An arginine projects from a helix at the site studied here, offering a binder both a charged tip and a long, partly nonpolar stem. It belongs to the target, a MarR family transcriptional regulator from Rhodovulum sulfidophilum, and the starting binder is a helical protein of 72 residues. All structures and effects on binding described here are computational predictions, not measurements.

Target sequence: MTGGQLEAFARSDLAAAVLMERIVRGAYDTRNSSEIQPLQWSILRYLDGFAEDRCTLTLITSFLGLTHAPVSRAVRTMRDRGLVRQRSHPRDARSAIISLTEAGRSALELDPIRKIALLLGTLPDADRSAIKRALRSIAIELAS

Starting binder sequence: SDEEDDKLTPDEREYDMDLHLIMFLRSKEPLGKKAKSEIKKFFDLFDAGDLDGAKEIFKKAMRLARKWFAQQ

Predicted structure:
């Protein structure tokens, strides 16, 4: 408990946070043939991870922590490229349900963040468990 | 989808729980503080190996999240 201390972190912890930033950015720096943008990858992951009846534009937007305009534009681009399809919500005509096409599912096999997931899987079990616990704890504390 | 939760492997359950954690934490719902507390309790039970207790807390947290989303 250090009241008034402006530097409340160790330098090695700052370096670890910088490493985390670089790891994620580095995954997206690889040039694969998909040309899928990071927001589009996040939408594909959402559609793959949740039941189709939860795959509305509103819930996708809420999950990503963004406003509606950029997400709506990204979905339109993905639809035009054949990665997703859109239909009216059967109980709410103002809502749309977004789903993966076969092309969208195939594209997700090349998701660059999966490289990070594979590398996590190479760690000793104790380290894998510790990292997951730490990430969850940090995410819970940062949420606002 | 509660019955789907009962059939998940441990790995699939962990994945599903972390996806729903992200959903709760990105919601700016005023009830989010209570949901965050339940999620912390869930992970404490999960890490302690009390998977039945963790599953029940997760179901409660999911009901709260669905109620919030229905109000939007």
């Amino acid at each position: 408990m250090t009241g008034g201390q402006l530097e409340a972190f160790a330098r090695s912890d700052l370096a670890a946070a910088v490493l985390m930033e670089r790891i994620v950015r580095g995954a997206y720096d690889t040039r694969n043939s998909s040309e899928i943008q990071p927001l589009q990858w996040s939408i594909l992951r959402y559609l793959d991870g949740f039941a189709e009846d939860r795959c509305t534009l509103t819930l996708i937007t809420s999950f990503l922590g963004l406003t509606h305009a950029p997400v709506s534009r990204a979905v339109r681009t993905m639809r035009d490229r054949g990665l997703v399809r859109q239909r009216s919500h059967p109980r709410d005509a103002r809502s749309a349900i977004i789903s993966l096409t076969e092309a969208g599912r195939s594209a997700l096999e090349l998701d660059p963040i999966r490289k990070i997931a594979l590398l996590l899987g190479t760690l000793p079990d104790a380290d894998r468990s510790a990292i997951k616990r730490a990430l969850r704890s940090i995410a819970i504390e940062l949420a606002s | 989808s509660d019955e789907e939760d009962d059939k998940l492997t441990p790995d699939e359950r962990e994945y599903d729980m972390d996806l729903h954690l992200i959903m709760f934490l990105r919601s700016k719902e005023p009830l989010g503080k209570k949901a965050k507390s339940e999620i912390k309790k869930f992970f404490d039970l999960f890490d302690a190996g009390d998977l039945d207790g963790a599953k029940e807390i997760f179901k409660k947290a999911m009901r709260l999240a669905r109620k919030w989303f229905a109000q939007q």

The arginine is target Arg136. In the starting complex, binder Glu14 and Asp18 form salt bridges with it, while Leu21 and Phe43 rest against it. The binder's second helix also reaches an aromatic patch formed by target Tyr46, Phe50 and Phe63. Each candidate is made from the working design, the best so far, and is compared with it. Changes, always in the binder, carry forward only when predicted binding improves.

## Candidate 1

With p.Leu19Ile + p.Asp47Glu, predicted binding is weaker. In the working design, Leu19 on the second helix lies against target Gly49 and Phe50, and Asp47 on the third touches target Arg133. The candidate has no reliable placement, so its new contacts are unknown. Isoleucine branches closer to the backbone and glutamate is longer than aspartate, so either could disturb the fit.

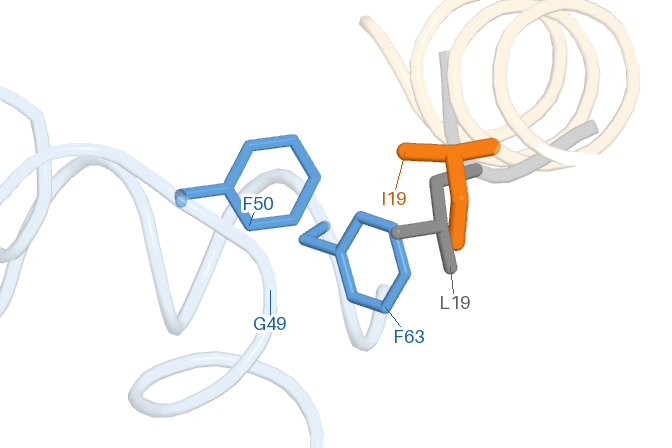
The p.Leu19Ile change near target Gly49, Phe50 and Phe63, with the old side chain in gray, the new one in orange and target residues in blue. In every panel, a dashed line is a polar contact in that particular model; a bond that most other predictions lack is treated as absent in the text.

## Candidate 2

The change p.Asp18Gln weakens predicted binding. Asp18, on the second helix, forms a salt bridge with target Arg136. Glutamine is longer and uncharged, able to hydrogen-bond but not to form an ion pair. No dependable complex emerges, plausibly because that pairing helps locate the helix.

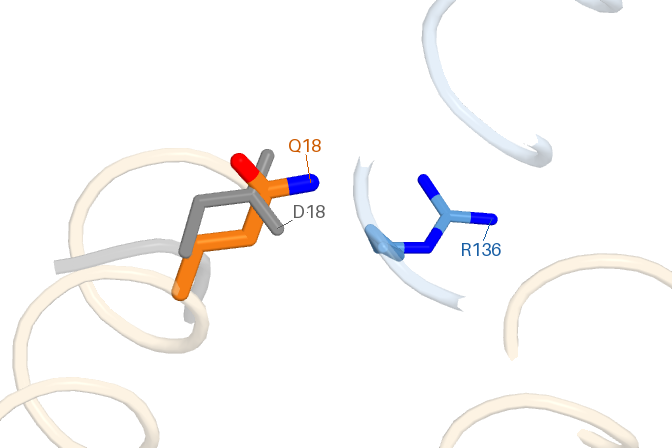
The p.Asp18Gln change beside target Arg136.

## Candidate 3

For p.Leu19Ala + p.Lys40Val, predicted binding is much stronger, and this becomes the working design. Ala19 gives up leucine's contacts with target Gly49 and Phe50 and only grazes Phe63. On the third helix, Val40 keeps lysine's contact with target Ile140 but loses its salt bridge to Glu141. A compact, nonpolar side chain may suit the isoleucine better.

The binder also shifts. Leu21 reaches target Ala139, Leu25 trades Ile140 for Leu142, and Arg26 gains a backbone hydrogen bond with Gly65. Meanwhile, Glu14 loses its salt bridge to target Lys132, and His20 leaves Phe50. This comparison cannot assign the gain to either change.

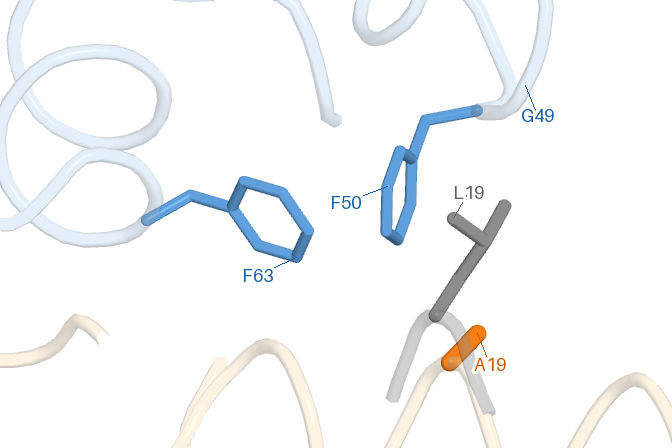
The p.Leu19Ala change near target Gly49, Phe50 and Phe63.

## Candidate 4

Combining p.Asp18Glu + p.Lys28Phe makes predicted binding much weaker. Asp18 pairs with target Arg136, whereas Lys28, in a loop, only brushes target Ser62. Glutamate keeps the charge but extends it, and phenylalanine puts a nonpolar ring in place of a charged chain. The docking becomes uncertain, and the two effects cannot be separated.

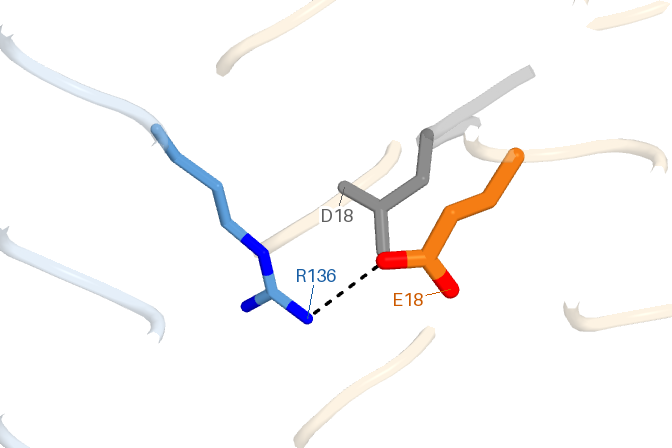
The p.Asp18Glu change beside target Arg136.

## Candidate 5

Predicted binding is far weaker with p.Leu25Ile + p.Phe69Glu. Leu25, at the end of the second helix, meets target Ala139, Leu142 and Ala143. Phe69, on the fourth helix, covers target Phe50, Arg54 and Leu59. The candidate finds no settled position. Glutamate might pair with the arginine, but it is a poor partner for the nonpolar residues, and isoleucine's altered branching could also contribute.

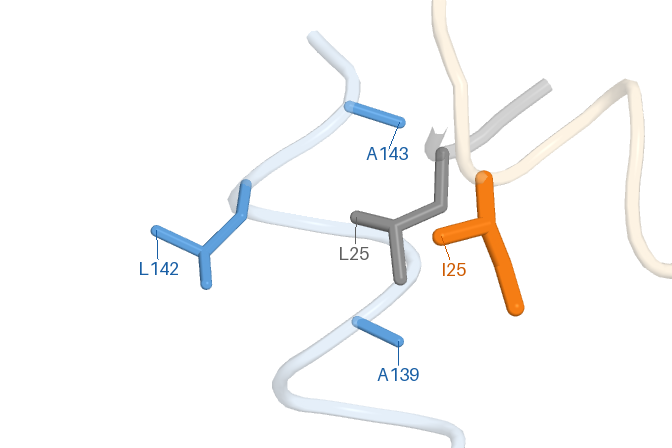
The p.Leu25Ile change near target Ala139, Leu142 and Ala143.

## Candidate 6

On its own, p.Ile22Ala greatly weakens predicted binding. Ile22 extends from the second helix onto the ring of target Phe63. Alanine retains only a methyl group, and the complex is no longer well defined. The likely cause is the loss of nonpolar bulk against that ring.

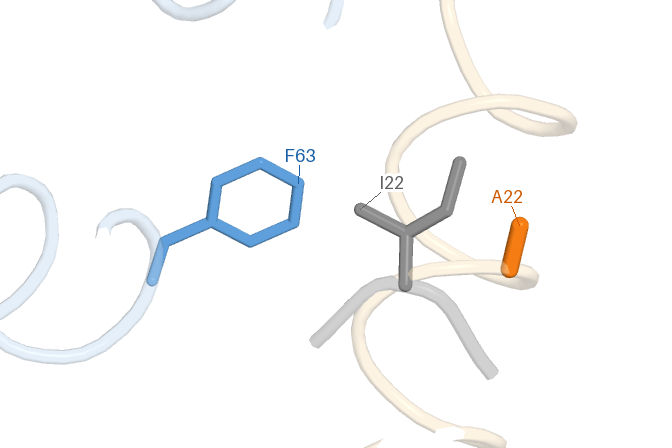
The p.Ile22Ala change near target Phe63, with the variant overlaid on the earlier pose.

## Candidate 7

After p.Leu25Tyr, predicted binding is essentially unchanged, so leucine stays. Tyr25 keeps the contacts with target Ala139 and Ala143 but not Leu142. As the binder shifts, Met23 gains target Tyr46, Leu21 loses Ala139, and Arg26 stops lying against Phe63 and Leu64. The small target alanines appear to leave room for a ring, without any net benefit.

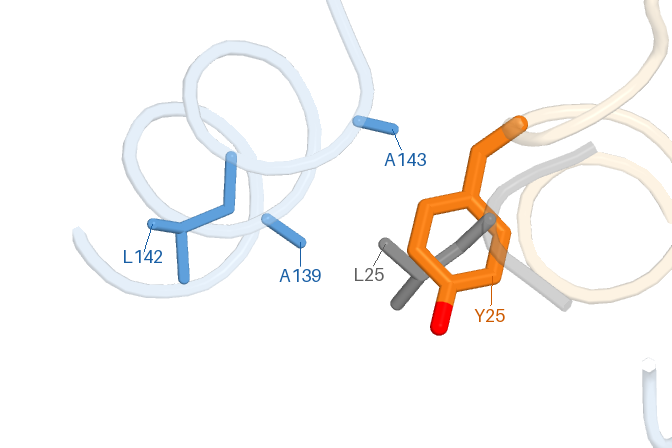
The p.Leu25Tyr change near target Ala139, Leu142 and Ala143.

## Candidate 8

The pair p.Phe24Gln + p.Leu31Phe gives much weaker predicted binding. Phe24, on the second helix, has only marginal contact with target Ala143. Leu31, on the third, rests against that alanine and shares a backbone hydrogen bond with it. The new arrangement cannot be resolved. A ring at position 31 might crowd this close approach, or a polar residue at 24 might loosen the binder's own packing.

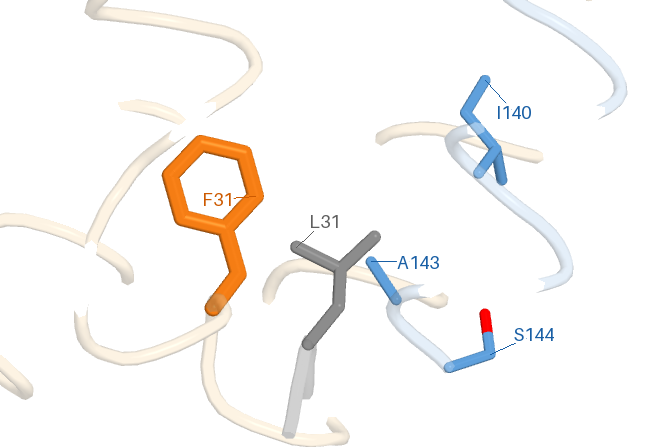
The p.Leu31Phe change near target Ile140, Ala143 and Ser144, with the variant overlaid on the earlier pose.

## Candidate 9

With p.Phe24Arg alone, predicted binding is again much weaker. No credible placement results, and the slight contact between Phe24 and target Ala143 does not explain so large an effect. The ring may support the binder's fold, a role that neither arginine nor glutamine would fill well.

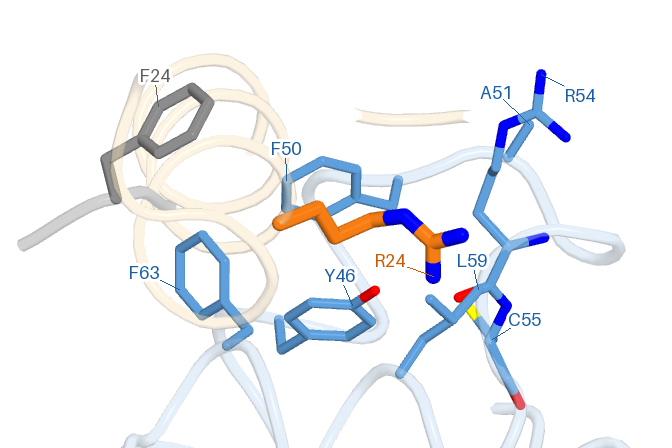
The p.Phe24Arg change, overlaid on the earlier pose, with target residues including Tyr46, Phe50, Leu59 and Phe63.

## Candidate 10

The change p.Lys36Arg makes predicted binding much stronger and enters the working design. Lys36, on the third helix, touches target Ile140, whereas Arg36 keeps the positive charge but has no persistent target contact. The binder moves, bringing Met23 onto target Tyr46 and Leu25 onto Ile140. Leu21 loses Ala139, Leu25 loses Leu142, and Arg26 leaves Phe63. The benefit is presumably indirect, since the arginine's own contacts do not account for it.

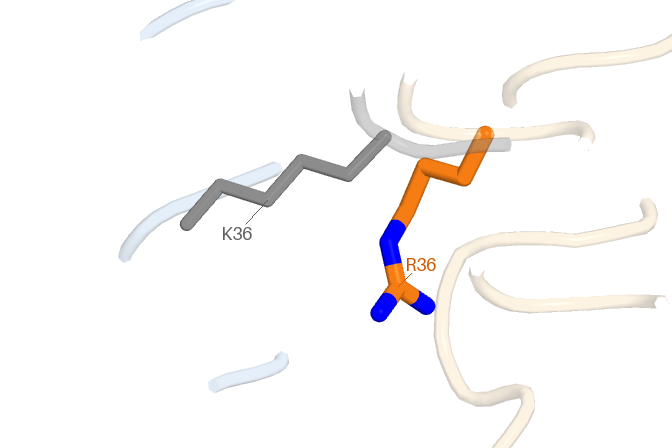
The p.Lys36Arg change, with the old binder overlaid on the new pose and no target residue close enough to draw.

## Candidate 11

Introducing p.Ala65Val leaves predicted binding far weaker. Neither side chain at this fourth-helix position touches the target consistently, so the contacts offer no explanation. Valine is bulkier and less favorable in helices, and it may disturb the helix that presents binder Trp68 and Phe69.

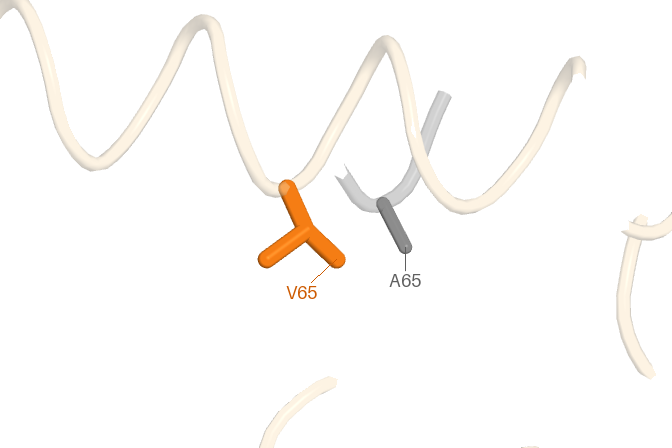
The p.Ala65Val change, with no target residue close enough to draw.

## Candidate 12

Predicted binding is much weaker for p.Phe43Asp. Phe43, on the third helix, lies against target Arg136, whose stem and flat charged group both suit an aromatic neighbor. Although aspartate offers an opposite charge, the candidate has no well-determined position. A short acid apparently cannot replace the ring's broad surface.

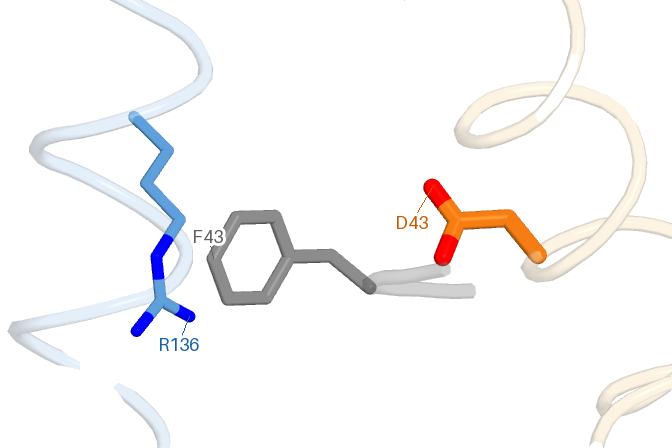
The p.Phe43Asp change near target Arg136, with the variant overlaid on the earlier pose.

## Candidate 13

Made singly, p.Asp47Glu sharply weakens predicted binding. Asp47 touches target Arg133, but Glu47 makes no lasting contact with the target. The charge is the same, so length or geometry probably matters. This change may also have contributed to the loss in candidate 1, which therefore says little about Ile19.

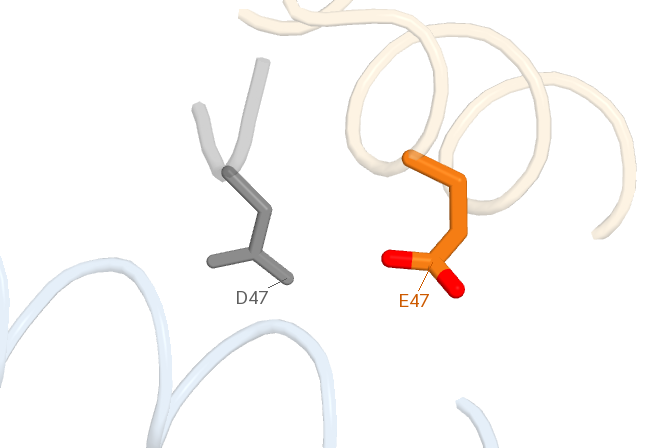
The p.Asp47Glu change, with the old binder overlaid on the new pose and no target residue close enough to draw.

## Candidate 14

With p.Leu21Gln + p.Phe69Trp, predicted binding is much weaker. Leu21, on the second helix, lies against target Arg136 and Ile140, and Phe69 covers target Phe50, Arg54 and Leu59. The binder's placement becomes unreliable. Glutamine brings polarity to a largely nonpolar contact and tryptophan needs more room, so either could be responsible.

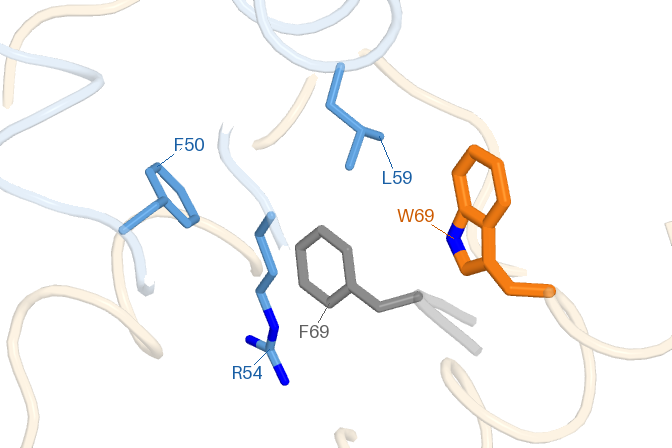
The p.Phe69Trp change near target Phe50, Arg54 and Leu59, with the variant overlaid on the earlier pose.

## Candidate 15

The single change p.Leu21Ala yields far weaker predicted binding. Alanine is probably too short to maintain leucine's contacts with target Arg136 and Ile140, and no clear binding mode remains. Together with the glutamine candidate, this suggests that position 21 needs both bulk and nonpolar character.

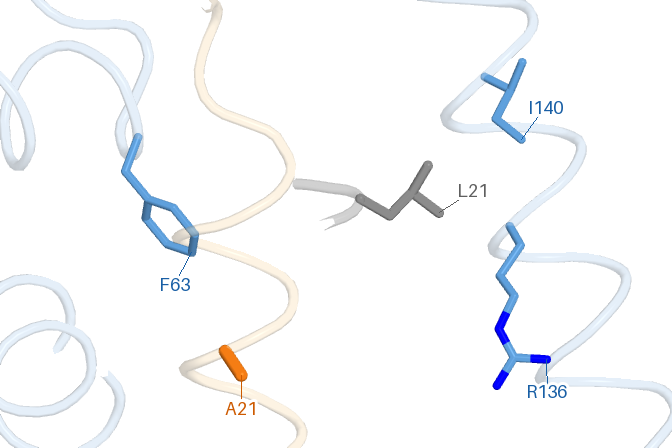
The p.Leu21Ala change near target Phe63, Arg136 and Ile140, with the variant overlaid on the earlier pose.

## Candidate 16

For p.Leu25Tyr + p.Trp68Leu, predicted binding is much weaker. The binder shifts, and Tyr25 retains target Ala139 and Ala143 but loses Ile140. On the fourth helix, Trp68 rests on target Leu59, while the smaller Leu68 has no stable target contact. Tyr25 was neutral in candidate 7, which points toward the lost tryptophan. However, the working design has since changed, so that attribution is tentative.

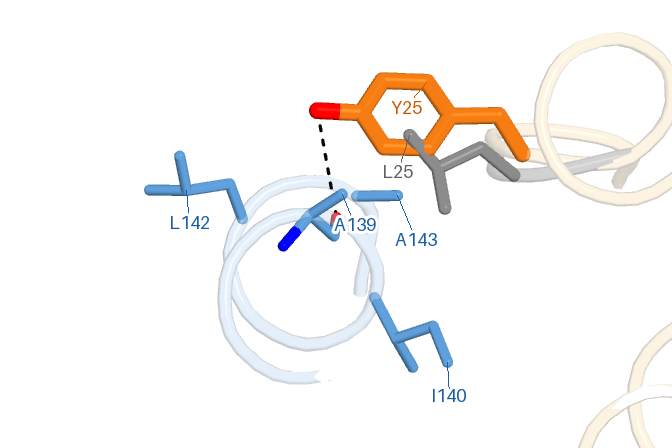
The p.Leu25Tyr change near target Ala139, Ile140, Leu142 and Ala143.

## Candidate 17

The reversion p.Ala19Leu gives stronger predicted binding and is carried forward. Ala19 by now touches target Phe50, whereas Leu19 spans Gly49, Phe50 and Phe63. Binder Met23 also gains target Leu59. Leucine appears to fill the space beside the target's glycine and rings more completely. This suggests that the gain in candidate 3 came from Val40, although that change is never tested alone.

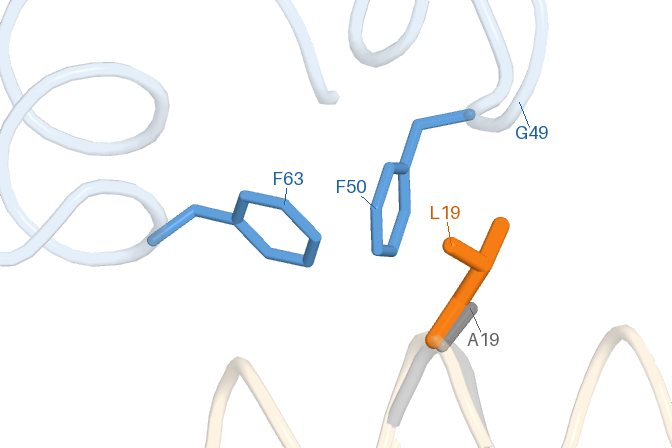
The p.Ala19Leu change near target Gly49, Phe50 and Phe63.

## Candidate 18

With p.His20Tyr, predicted binding is about the same, and histidine is retained. Both rings lie against target Phe50 from the second helix, and tyrosine adds a hydrogen bond to target Arg54. The extra bond brings no evident benefit, perhaps because it replaces interactions with water.

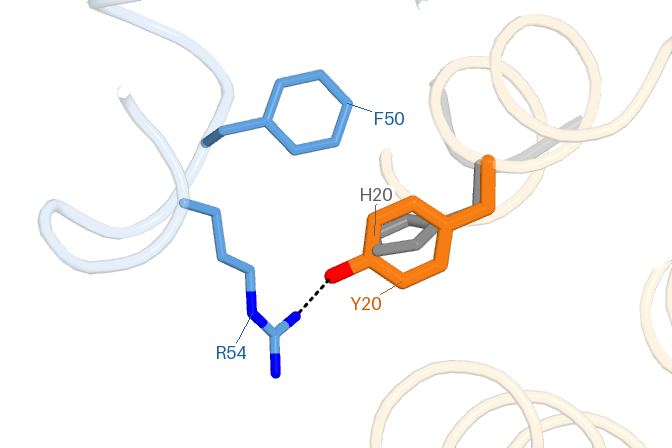
The p.His20Tyr change near target Phe50 and Arg54.

## Candidate 19

The change p.Phe43Lys makes predicted binding much weaker. It removes the ring beside target Arg136 and introduces a like charge, and the complex cannot be modelled reliably. Repulsion may contribute, but aspartate is also unfavorable here, so loss of the large nonpolar ring better explains both results.

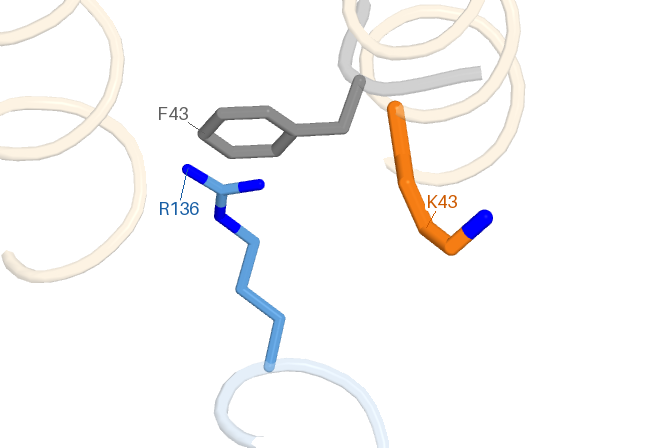
The p.Phe43Lys change near target Arg136, with the variant overlaid on the earlier pose.

## Resulting design

The best design overall is candidate 17, which differs from the start by p.Lys36Arg + p.Lys40Val. Its predicted binding is much stronger than that of the starting binder, and its interface is modelled with confidence. Neither new side chain is among its main target contacts, so both may act by changing how the binder sits.

Final binder sequence: SDEEDDKLTPDEREYDMDLHLIMFLRSKEPLGKKARSEIVKFFDLFDAGDLDGAKEIFKKAMRLARKWFAQQ

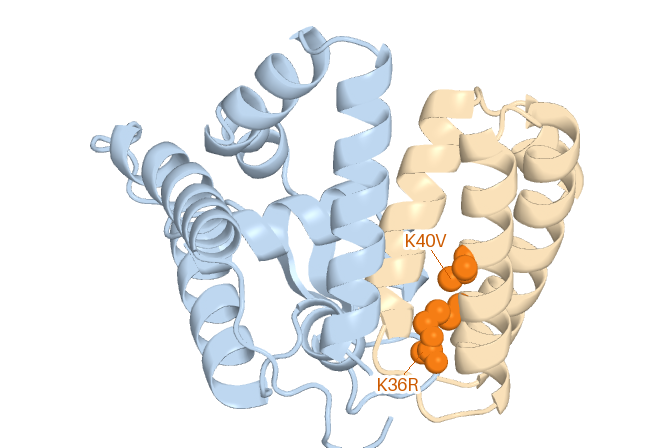
The whole final complex, with the target in pale blue, the binder in pale orange and the side chains that differ from the start as orange spheres.

## What the predictions favor

Around target Arg136, the predictions favor acidic and nonpolar partners together. Binder Glu14 and Asp18 supply the salt bridges, Leu21 and Phe43 supply the packing, and the short Asp47 meets neighboring Arg133. On the aromatic patch, they favor substantial nonpolar side chains, with binder Leu19 against Phe50 and Phe63, and Ile22 against Phe63. Met23, Trp68 and Phe69 extend this surface to target Leu59, although their individual contributions are not isolated.

Binder positions 20 and 25 each tolerate tyrosine in the setting tested, without gain. The predictions also favor Arg36 and, less certainly, Val40. They argue against trimming positions 19, 21 or 22 to alanine, placing either charge at 43, replacing Asp18 with glutamine or lengthening Asp47. Phe24 and Ala65 are also best retained, since residues with little or no target contact can still strongly affect predicted binding.